Side-chain changes in a minibinder against a Lahexavirus phage protein

The target is a phage protein from Lahexavirus.

Target sequence: MRKYNLIRNDQAPMDILAEKFKTDSKDYIFSKYDPVTTYDVVVAIIPVSSVVQITSEEIEAPKRNYKITMMGDKVEHVCAECAVIMEGDMVFLNYDGDYTSFTTVTQLPVNKIIKTEVVD

Starting binder sequence: SEALFSAILIAGKLLQEKIDEEGSLTEEEFQKELEEFVDLTYDKMKEKGKSLSKDKIRKVVKTTYEFIQEGKPINDALSILSKQ

Backbone model:
């Protein structure tokens, strides 16, 4: 994941979180890989004419705050990149930088989960 | 099943890179290159400290290819492959 810093003509600088960008004759198109679909997802489209400079730095991928309501009115809070179901468990994980492996943050038995929410 | 999911992620990335490079990956082309995808997936898993048999990896690569061609999320292949 990269944080792109755009200096713009007569506009405030802006930041874009993406992995890469490409240009056509009109726009910079910023995107990231989606490991679920294997396709790139467009995260921003910025007019080429509006941009003076693009710099970037490597950052860790953004994480979600999950609130998991369990049987027996128990609540779990997990901060992770995503959740994947594996053999009866909901596995909350962070991908590595190339999306070919992951680290498990926590895993919970699906049959004990009532609700999973992304919260702020 | 962590090894199995990592195999799916690796295979999905390799197959999609091939599709992007050549514009498509037909079933004939896929079958011709199947063992190369298996070997690459095996080697990449080893680099990440994980291991599955090449027979299992072959099933992963085949199922992942089918899901990509059908436009299905490759994460859904995990449940099918876990039953084998």
């Amino acid at each position: 994941m990269r944080k792109y810093n755009l200096i713009r003509n007569d506009q405030a600088p802006m930041d874009i979180l993406a992995e890469k960008f490409k240009t056509d004759s009109k726009d910079y198109i910023f995107s990231k890989y989606d490991p679920v679909t294997t396709y790139d997802v467009v995260v921003a489209i910025i007019p080429v004419s509006s941009v003076v400079q693009i710099t970037s730095e490597e950052i860790e991928a953004p994480k979600r705050n999950y609130k998991i309501t369990m049987m027996g009115d128990k609540v779990e809070h997990v901060c992770a990149e995503c959740a994947v179901i594996m053999e009866g468990d909901m596995v909350f994980l962070n991908y590595d930088g190339d999306y070919t492996s992951f680290t498990t943050v926590t895993q919970l038995p699906v049959n004990k989960i009532i609700k999973t929410e992304v919260v702020d | 099943s962590e090894a199995l999911f990592s195999a799916i992620l690796i295979a999905g990335k390799l197959l999609q890179e091939k599709i992007d490079e050549e514009g498509s990956l037909t079933e004939e082309e896929f079958q011709k290159e199947l063992e190369e995808f298996v070997d690459l997936t095996y080697d990449k898993m080893k680099e990440k400290g994980k291991s599955l048999s090449k027979d299992k990896i072959r099933k992963v690569v085949k199922t992942t290819y089918e899901f990509i061609q059908e436009g299905k999320p490759i994460n859904d292949a995990l449940s099918i492959l876990s039953k084998q």

However plausible they seem, the structures and binding effects described here are computed predictions, not measurements.

Problem: What does N75T do to the starting design? The binder's Asn75, in helix 4, rests against the target's Val36.

Solution: Predicted affinity is about the same, and the starting design remains the running best. Thr75 also touches Val36, although the neighboring binder residue Ile74 stops packing there. Either small polar side chain appears able to cover this spot.

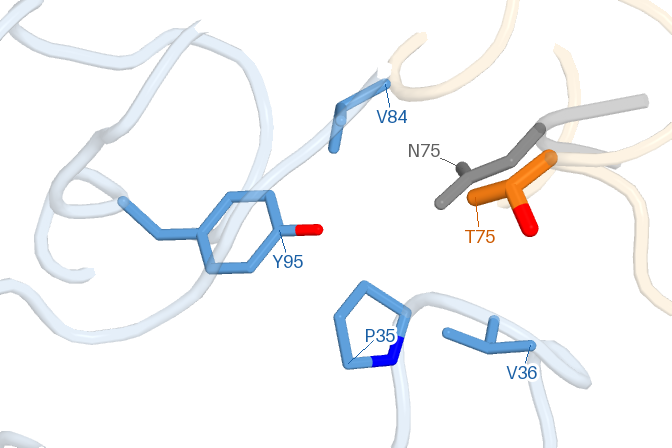
N75T beside the target's Pro35, Val36, Val84 and Tyr95, with the old side chain in gray, the new one in orange and target residues in blue. Only one of the repeated predictions is pictured each time, with dashes for its possible hydrogen bonds; some don't hold up in repeat predictions, and the text doesn't count them.

Problem: Lys13, in the binder's helix 1, donates a hydrogen bond to the backbone of the target's Asp98. What follows from K13A?

Solution: The predicted loss is large, and lysine stays. The variant cannot be placed reliably on the target, so its contacts are unknown. Alanine has neither the reach nor the donor group for that bond, which is a likely cause.

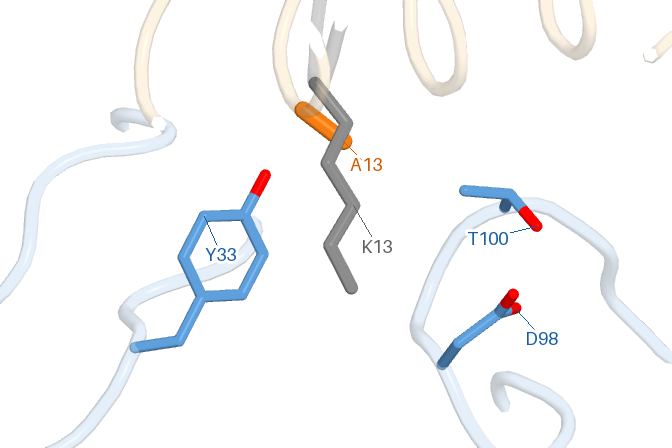
K13A with the target's Tyr33, Asp98 and Thr100.

Problem: How does F5L fare? The binder's Phe5, in helix 1, lies on a patch formed by the target's Val84, Met86, Leu93, Tyr95 and Phe102.

Solution: It is far inferior by the score and is set aside. No dependable bound arrangement emerges. A broad aromatic ring probably covers these largely nonpolar strand residues in a way that the smaller leucine cannot.

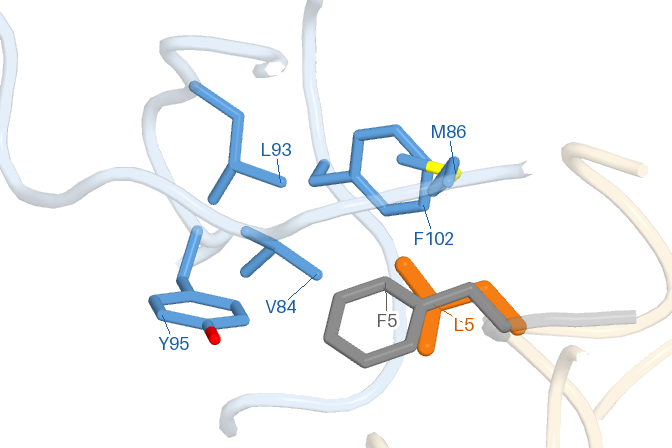
F5L with the target's Val84, Met86, Leu93, Tyr95 and Phe102.

Problem: The binder's loop residue Pro73 touches the target's Val36, while Ser82 in helix 4 contacts and hydrogen-bonds to the target's Glu87. What is the effect of P73Y+S82Y?

Solution: The modelled interaction gets much weaker, so neither change is kept. Tyr73 reaches the target's Thr37 as well as Val36, and Tyr82 meets Glu87 without the hydrogen bond. The binder's Lys44 also leaves the target's Thr100. The missing bond or the bulk of two rings could be responsible, but this step cannot separate them.

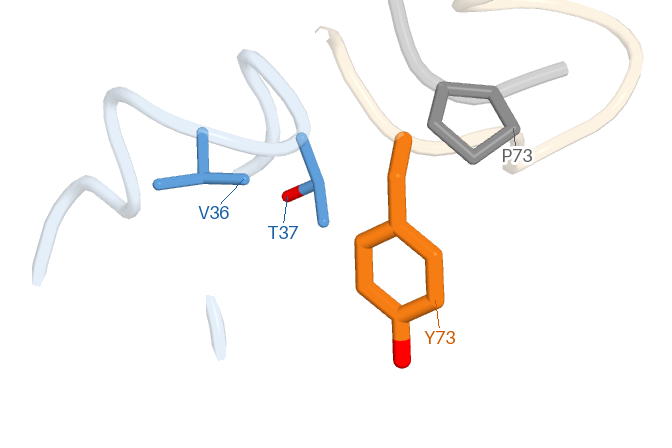
P73Y with the target's Val36 and Thr37.

Problem: What happens with G12Y? Gly12, in the binder's helix 1, only grazes the target's Tyr33 and Thr38.

Solution: Predicted affinity is much lower, and glycine is retained. There is no trustworthy model of this complex to inspect. One possibility is that the helix passes too close to the target here to admit a ring.

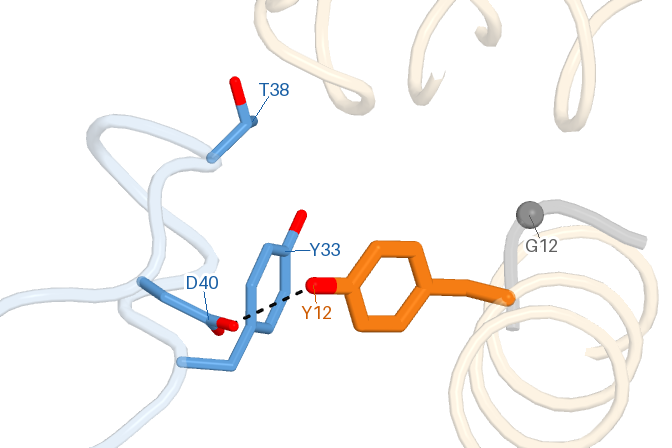
G12Y with the target's Tyr33, Thr38 and Asp40.

Problem: Glu2, in the binder's helix 1, leans on the target's Phe102 and hydrogen-bonds to its Thr104, and the binder's Pro73 meets the target's Val36. How does E2Q+P73V compare with the running best?

Solution: The pair is computed to be strongly unfavorable and is dropped. Gln2 and Val73 preserve those contacts, but the binder's Ile68 loses the target's Thr38, and its Ile74 no longer packs against Val36. Proline's rigidity may help position these neighbors, though the change at position 2 could also contribute.

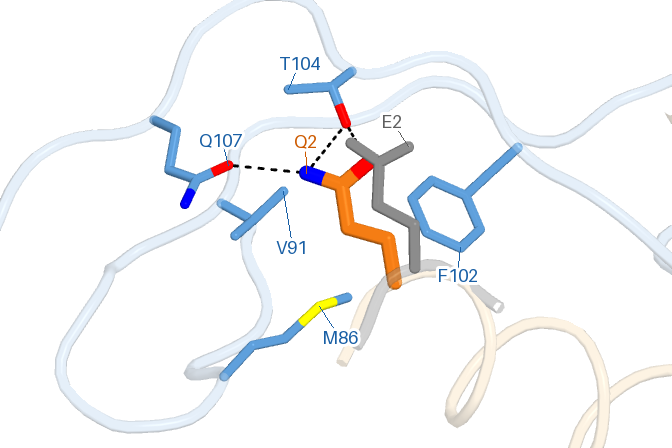
E2Q with the target's Met86, Val91, Phe102, Thr104 and Gln107.

Problem: What does Q16R do? The binder's Gln16, in helix 1, lies against the target's Thr38 and Tyr39 and forms a hydrogen bond with Thr38.

Solution: It brings a predicted gain and becomes the running best. Arg16 keeps those contacts and adds a hydrogen bond to Tyr39. Its greater length and several donor groups probably let it engage both hydroxyl-bearing residues of this strand at once.

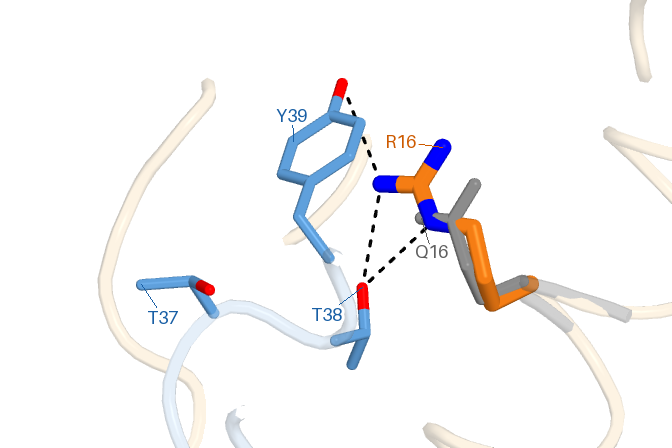
Q16R with the target's Thr37, Thr38 and Tyr39.

Problem: With Arg16 in place, the binder's Phe5 rests on the target's Met86 and Phe102. How does F5L fare in this setting?

Solution: Predicted affinity is lower, and Phe5 remains. Leu5 touches the same two residues, so the contacts alone do not explain the drop. Both tests of leucine suggest that this patch prefers the larger, flatter ring.

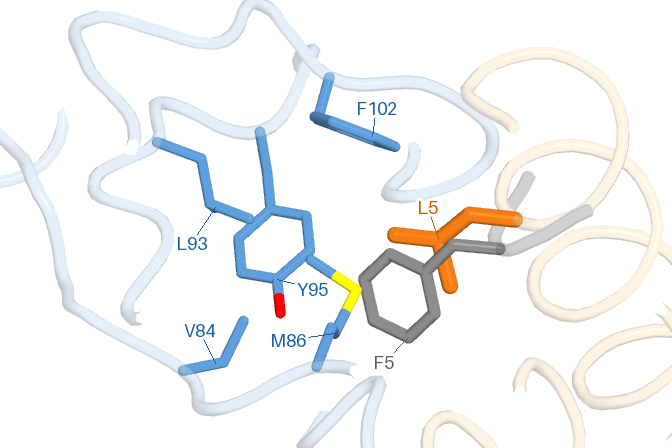
F5L in the Arg16 design, with the target's Val84, Met86, Leu93, Tyr95 and Phe102.

Problem: What comes of E2V? In the running best, the binder's Glu2 sits against the target's Phe102.

Solution: The score shows no real difference, and Glu2 is kept. Val2 covers Phe102 too, suggesting that some carbon surface suffices and the negative charge is dispensable.

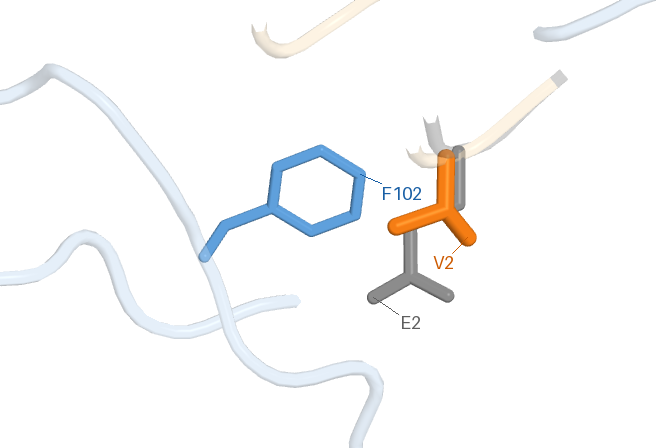
E2V with the target's Phe102.

Problem: Leu78, in the binder's helix 4, contacts the target's Met86. What is the effect of L78Q?

Solution: The modelled interaction is essentially unchanged, and the running best stands. Gln78 still meets Met86, perhaps using its methylene groups while the amide stays exposed to water.

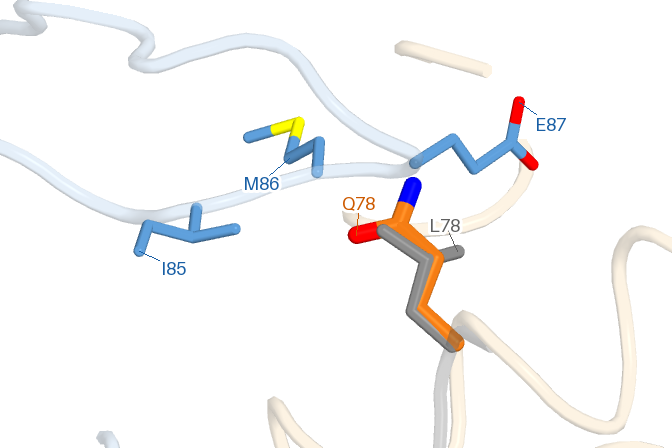
L78Q with the target's Ile85, Met86 and Glu87.

Problem: How does I74G turn out? The binder's Ile74, in helix 4, nestles against the target's Val36 and Thr38 and shares a main-chain hydrogen bond with Val36.

Solution: A large predicted loss rules it out. Gly74 keeps the hydrogen bond but none of the packing, and the binder's Lys44 leaves the target's Thr100. New contacts from the binder's Glu2, Phe5 and Lys48 to the target's Thr104, Tyr95 and Ser101, respectively, do not compensate. The nonpolar side chain probably matters, and glycine may also loosen the helix.

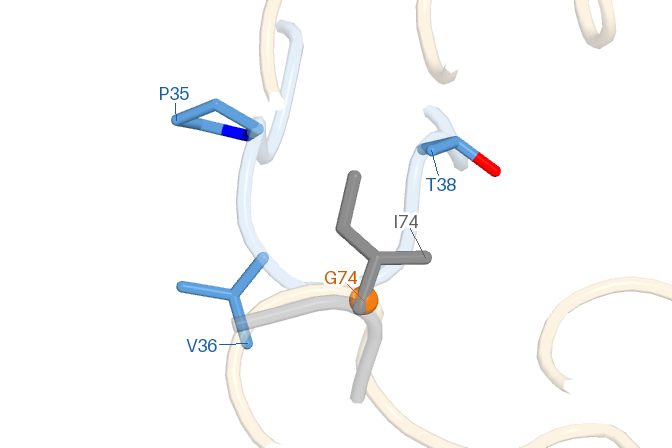
I74G with the target's Pro35, Val36 and Thr38.

Problem: Ile10, in the binder's helix 1, touches the target's Thr100. What does I10M do?

Solution: The change is computed to be roughly neutral and is not carried forward. Met10 makes the same contact, so this spot seems to accept either a branched or an unbranched nonpolar chain.

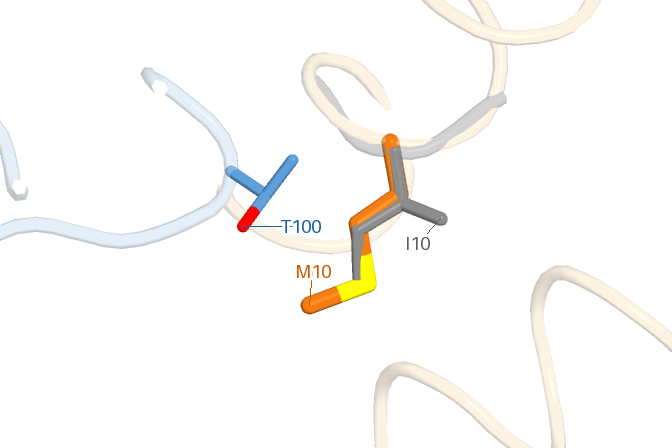
I10M with the target's Thr100.

Problem: What follows from K13R+P73D? The binder's Lys13 now lies against the target's Tyr33 while bonding to its Asp98 backbone, and the binder's Pro73 rests on the target's Val36.

Solution: By the score the variant is far inferior, and both changes are discarded. Arg13 keeps lysine's contacts and adds the target's Thr100, while Asp73 still touches Val36. Elsewhere on the binder, Lys48 replaces Lys44 against Thr100, and Asn75 loses Val36. A charge beside nonpolar valine may be costly, as may arginine's wider tip, but neither is tested alone.

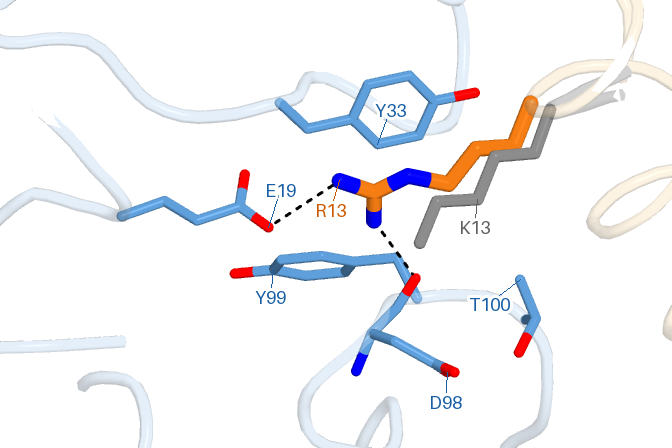
K13R with the target's Glu19, Tyr33, Asp98, Tyr99 and Thr100.

Problem: The binder's Asp20, in helix 1, has no persistent contact with the target, and its Asn75 touches the target's Val36. How does D20N+N75T fare?

Solution: Predicted affinity is higher, and both changes join Arg16 in the running best. Asn20 still has no stable partner, and Thr75 stays on Val36. The binder's Phe5 regains the target's Tyr95, while its Ile74 stops packing against Val36. N75T alone is neutral in the starting design, which hints that removing the charge at position 20 helps near this acidic target. The background differs, however, so the credit stays with the pair.

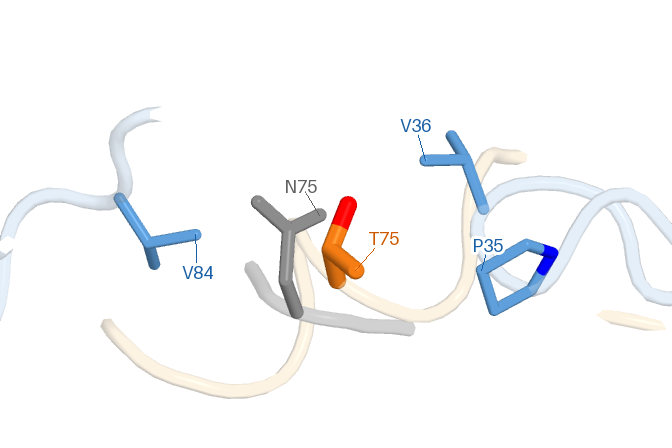
N75T with the target's Pro35, Val36 and Val84.

Problem: What is the effect of K48L? Lys48, in the binder's helix 2, forms salt bridges with the target's Asp96 and Asp98 and touches its Ser101.

Solution: Predicted affinity hardly moves, and lysine stays. Leu48 gives up the salt bridges and lies on the target's Thr100 and Ser101, while the binder's Lys13 loses the target's Tyr33. Exposed salt bridges often yield little because water competes for the charges, and the new packing may make up the difference.

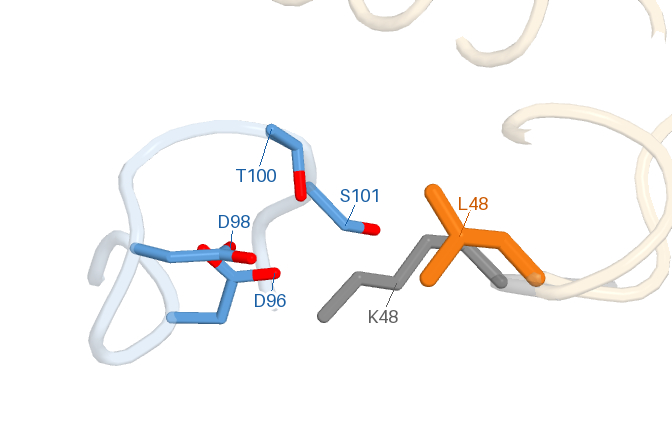
K48L with the target's Asp96, Asp98, Thr100 and Ser101.

Problem: In the binder's helix 1, Ser6 just brushes the target's Thr100, Ser101 and Phe102, while Arg16 contacts and hydrogen-bonds to the target's Thr38 and Tyr39. What does S6G+R16I do?

Solution: The modelled interaction gets far weaker, and the pair is rejected. Gly6 has only faint contacts, and Ile16 touches Thr38 alone, with neither hydrogen bond. The binder's Lys13 and Lys48 take over Thr100 from Lys44, and its Ile74 regains the target's Val36. Losing arginine's bonds is a likely cause, although glycine may also destabilize the helix.

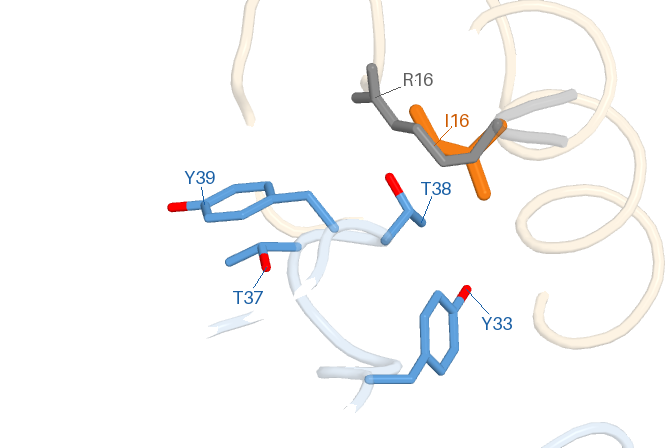
R16I with the target's Tyr33, Thr37, Thr38 and Tyr39.

Problem: How does S6R+P73W compare? The binder's Ser6 skims the target's Thr100, Ser101 and Phe102, and its Pro73 sits on the target's Val36.

Solution: This step is computed to be unfavorable, leaving the running best in place. Arg6 hydrogen-bonds to Ser101 and the Phe102 backbone and lies against Phe102, while Trp73 keeps Val36. The binder's Lys13 replaces Lys44 on Thr100. The added bonds do not account for the result; the cost of ordering arginine or replacing proline may outweigh them.

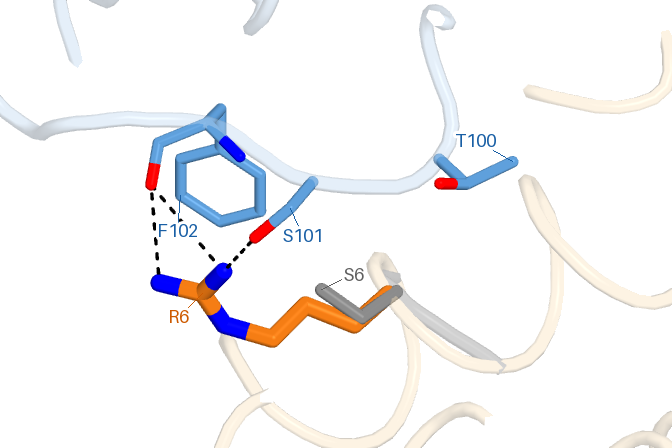
S6R with the target's Thr100, Ser101 and Phe102.

Problem: The binder's Gly12 makes glancing contact with the target's Tyr33 and Thr38, and its Thr75 rests on the target's Val36. What comes of G12S+T75K?

Solution: The result is a large predicted loss, and neither change is adopted. Ser12 gains no firm contact, and Lys75 scarcely reaches Val36. The binder's Arg16 adds a bond to the Thr38 backbone, but its Lys13 and Lys44 lose the target's Tyr33 and Thr100, respectively. Crowding at position 12 would agree with G12Y, though poorer packing at position 75 is also plausible.

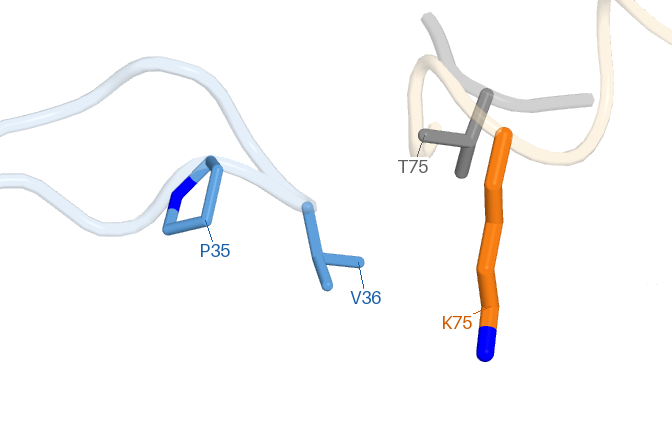
T75K with the target's Pro35 and Val36.

The best design overall carries Q16R+D20N+N75T. It is far superior to the start by the score, and its interface is predicted with confidence.

Final binder sequence: SEALFSAILIAGKLLREKINEEGSLTEEEFQKELEEFVDLTYDKMKEKGKSLSKDKIRKVVKTTYEFIQEGKPITDALSILSKQ

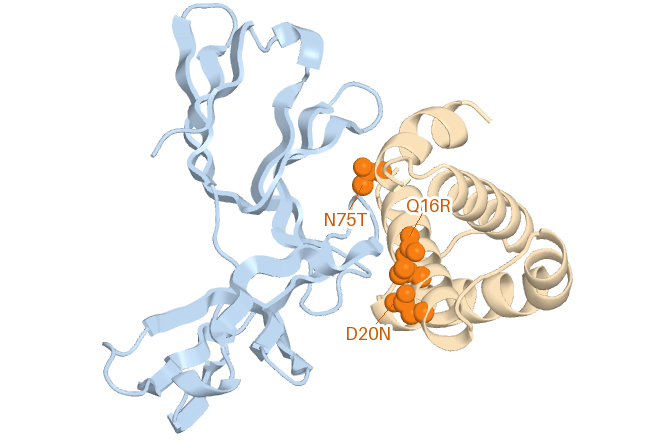
The final complex, with the target in pale blue, the binder in pale orange and the side chains of Q16R+D20N+N75T as orange spheres.

What does this target want from a binder? The predictions favor a helix 1 with an aromatic Phe5 on the target's patch around Met86, Tyr95 and Phe102, a long donor such as Lys13 reaching the target's Asp98 backbone, and Arg16 bonding to the target's Thr38 and Tyr39. Beside the target's Val36 and Thr38, they favor the binder's nonpolar Ile74, with a compact Thr75 favored in combination with neutral Asn20. Binder positions 2, 10, 48 and 78 each tolerate the one substitution tested alone.

The predictions argue against shrinking the binder's Phe5, Lys13 or Ile74, or putting a bulky residue at Gly12. Keeping its Pro73 also looks prudent, since every variant without it shows a predicted loss, though always alongside a second change.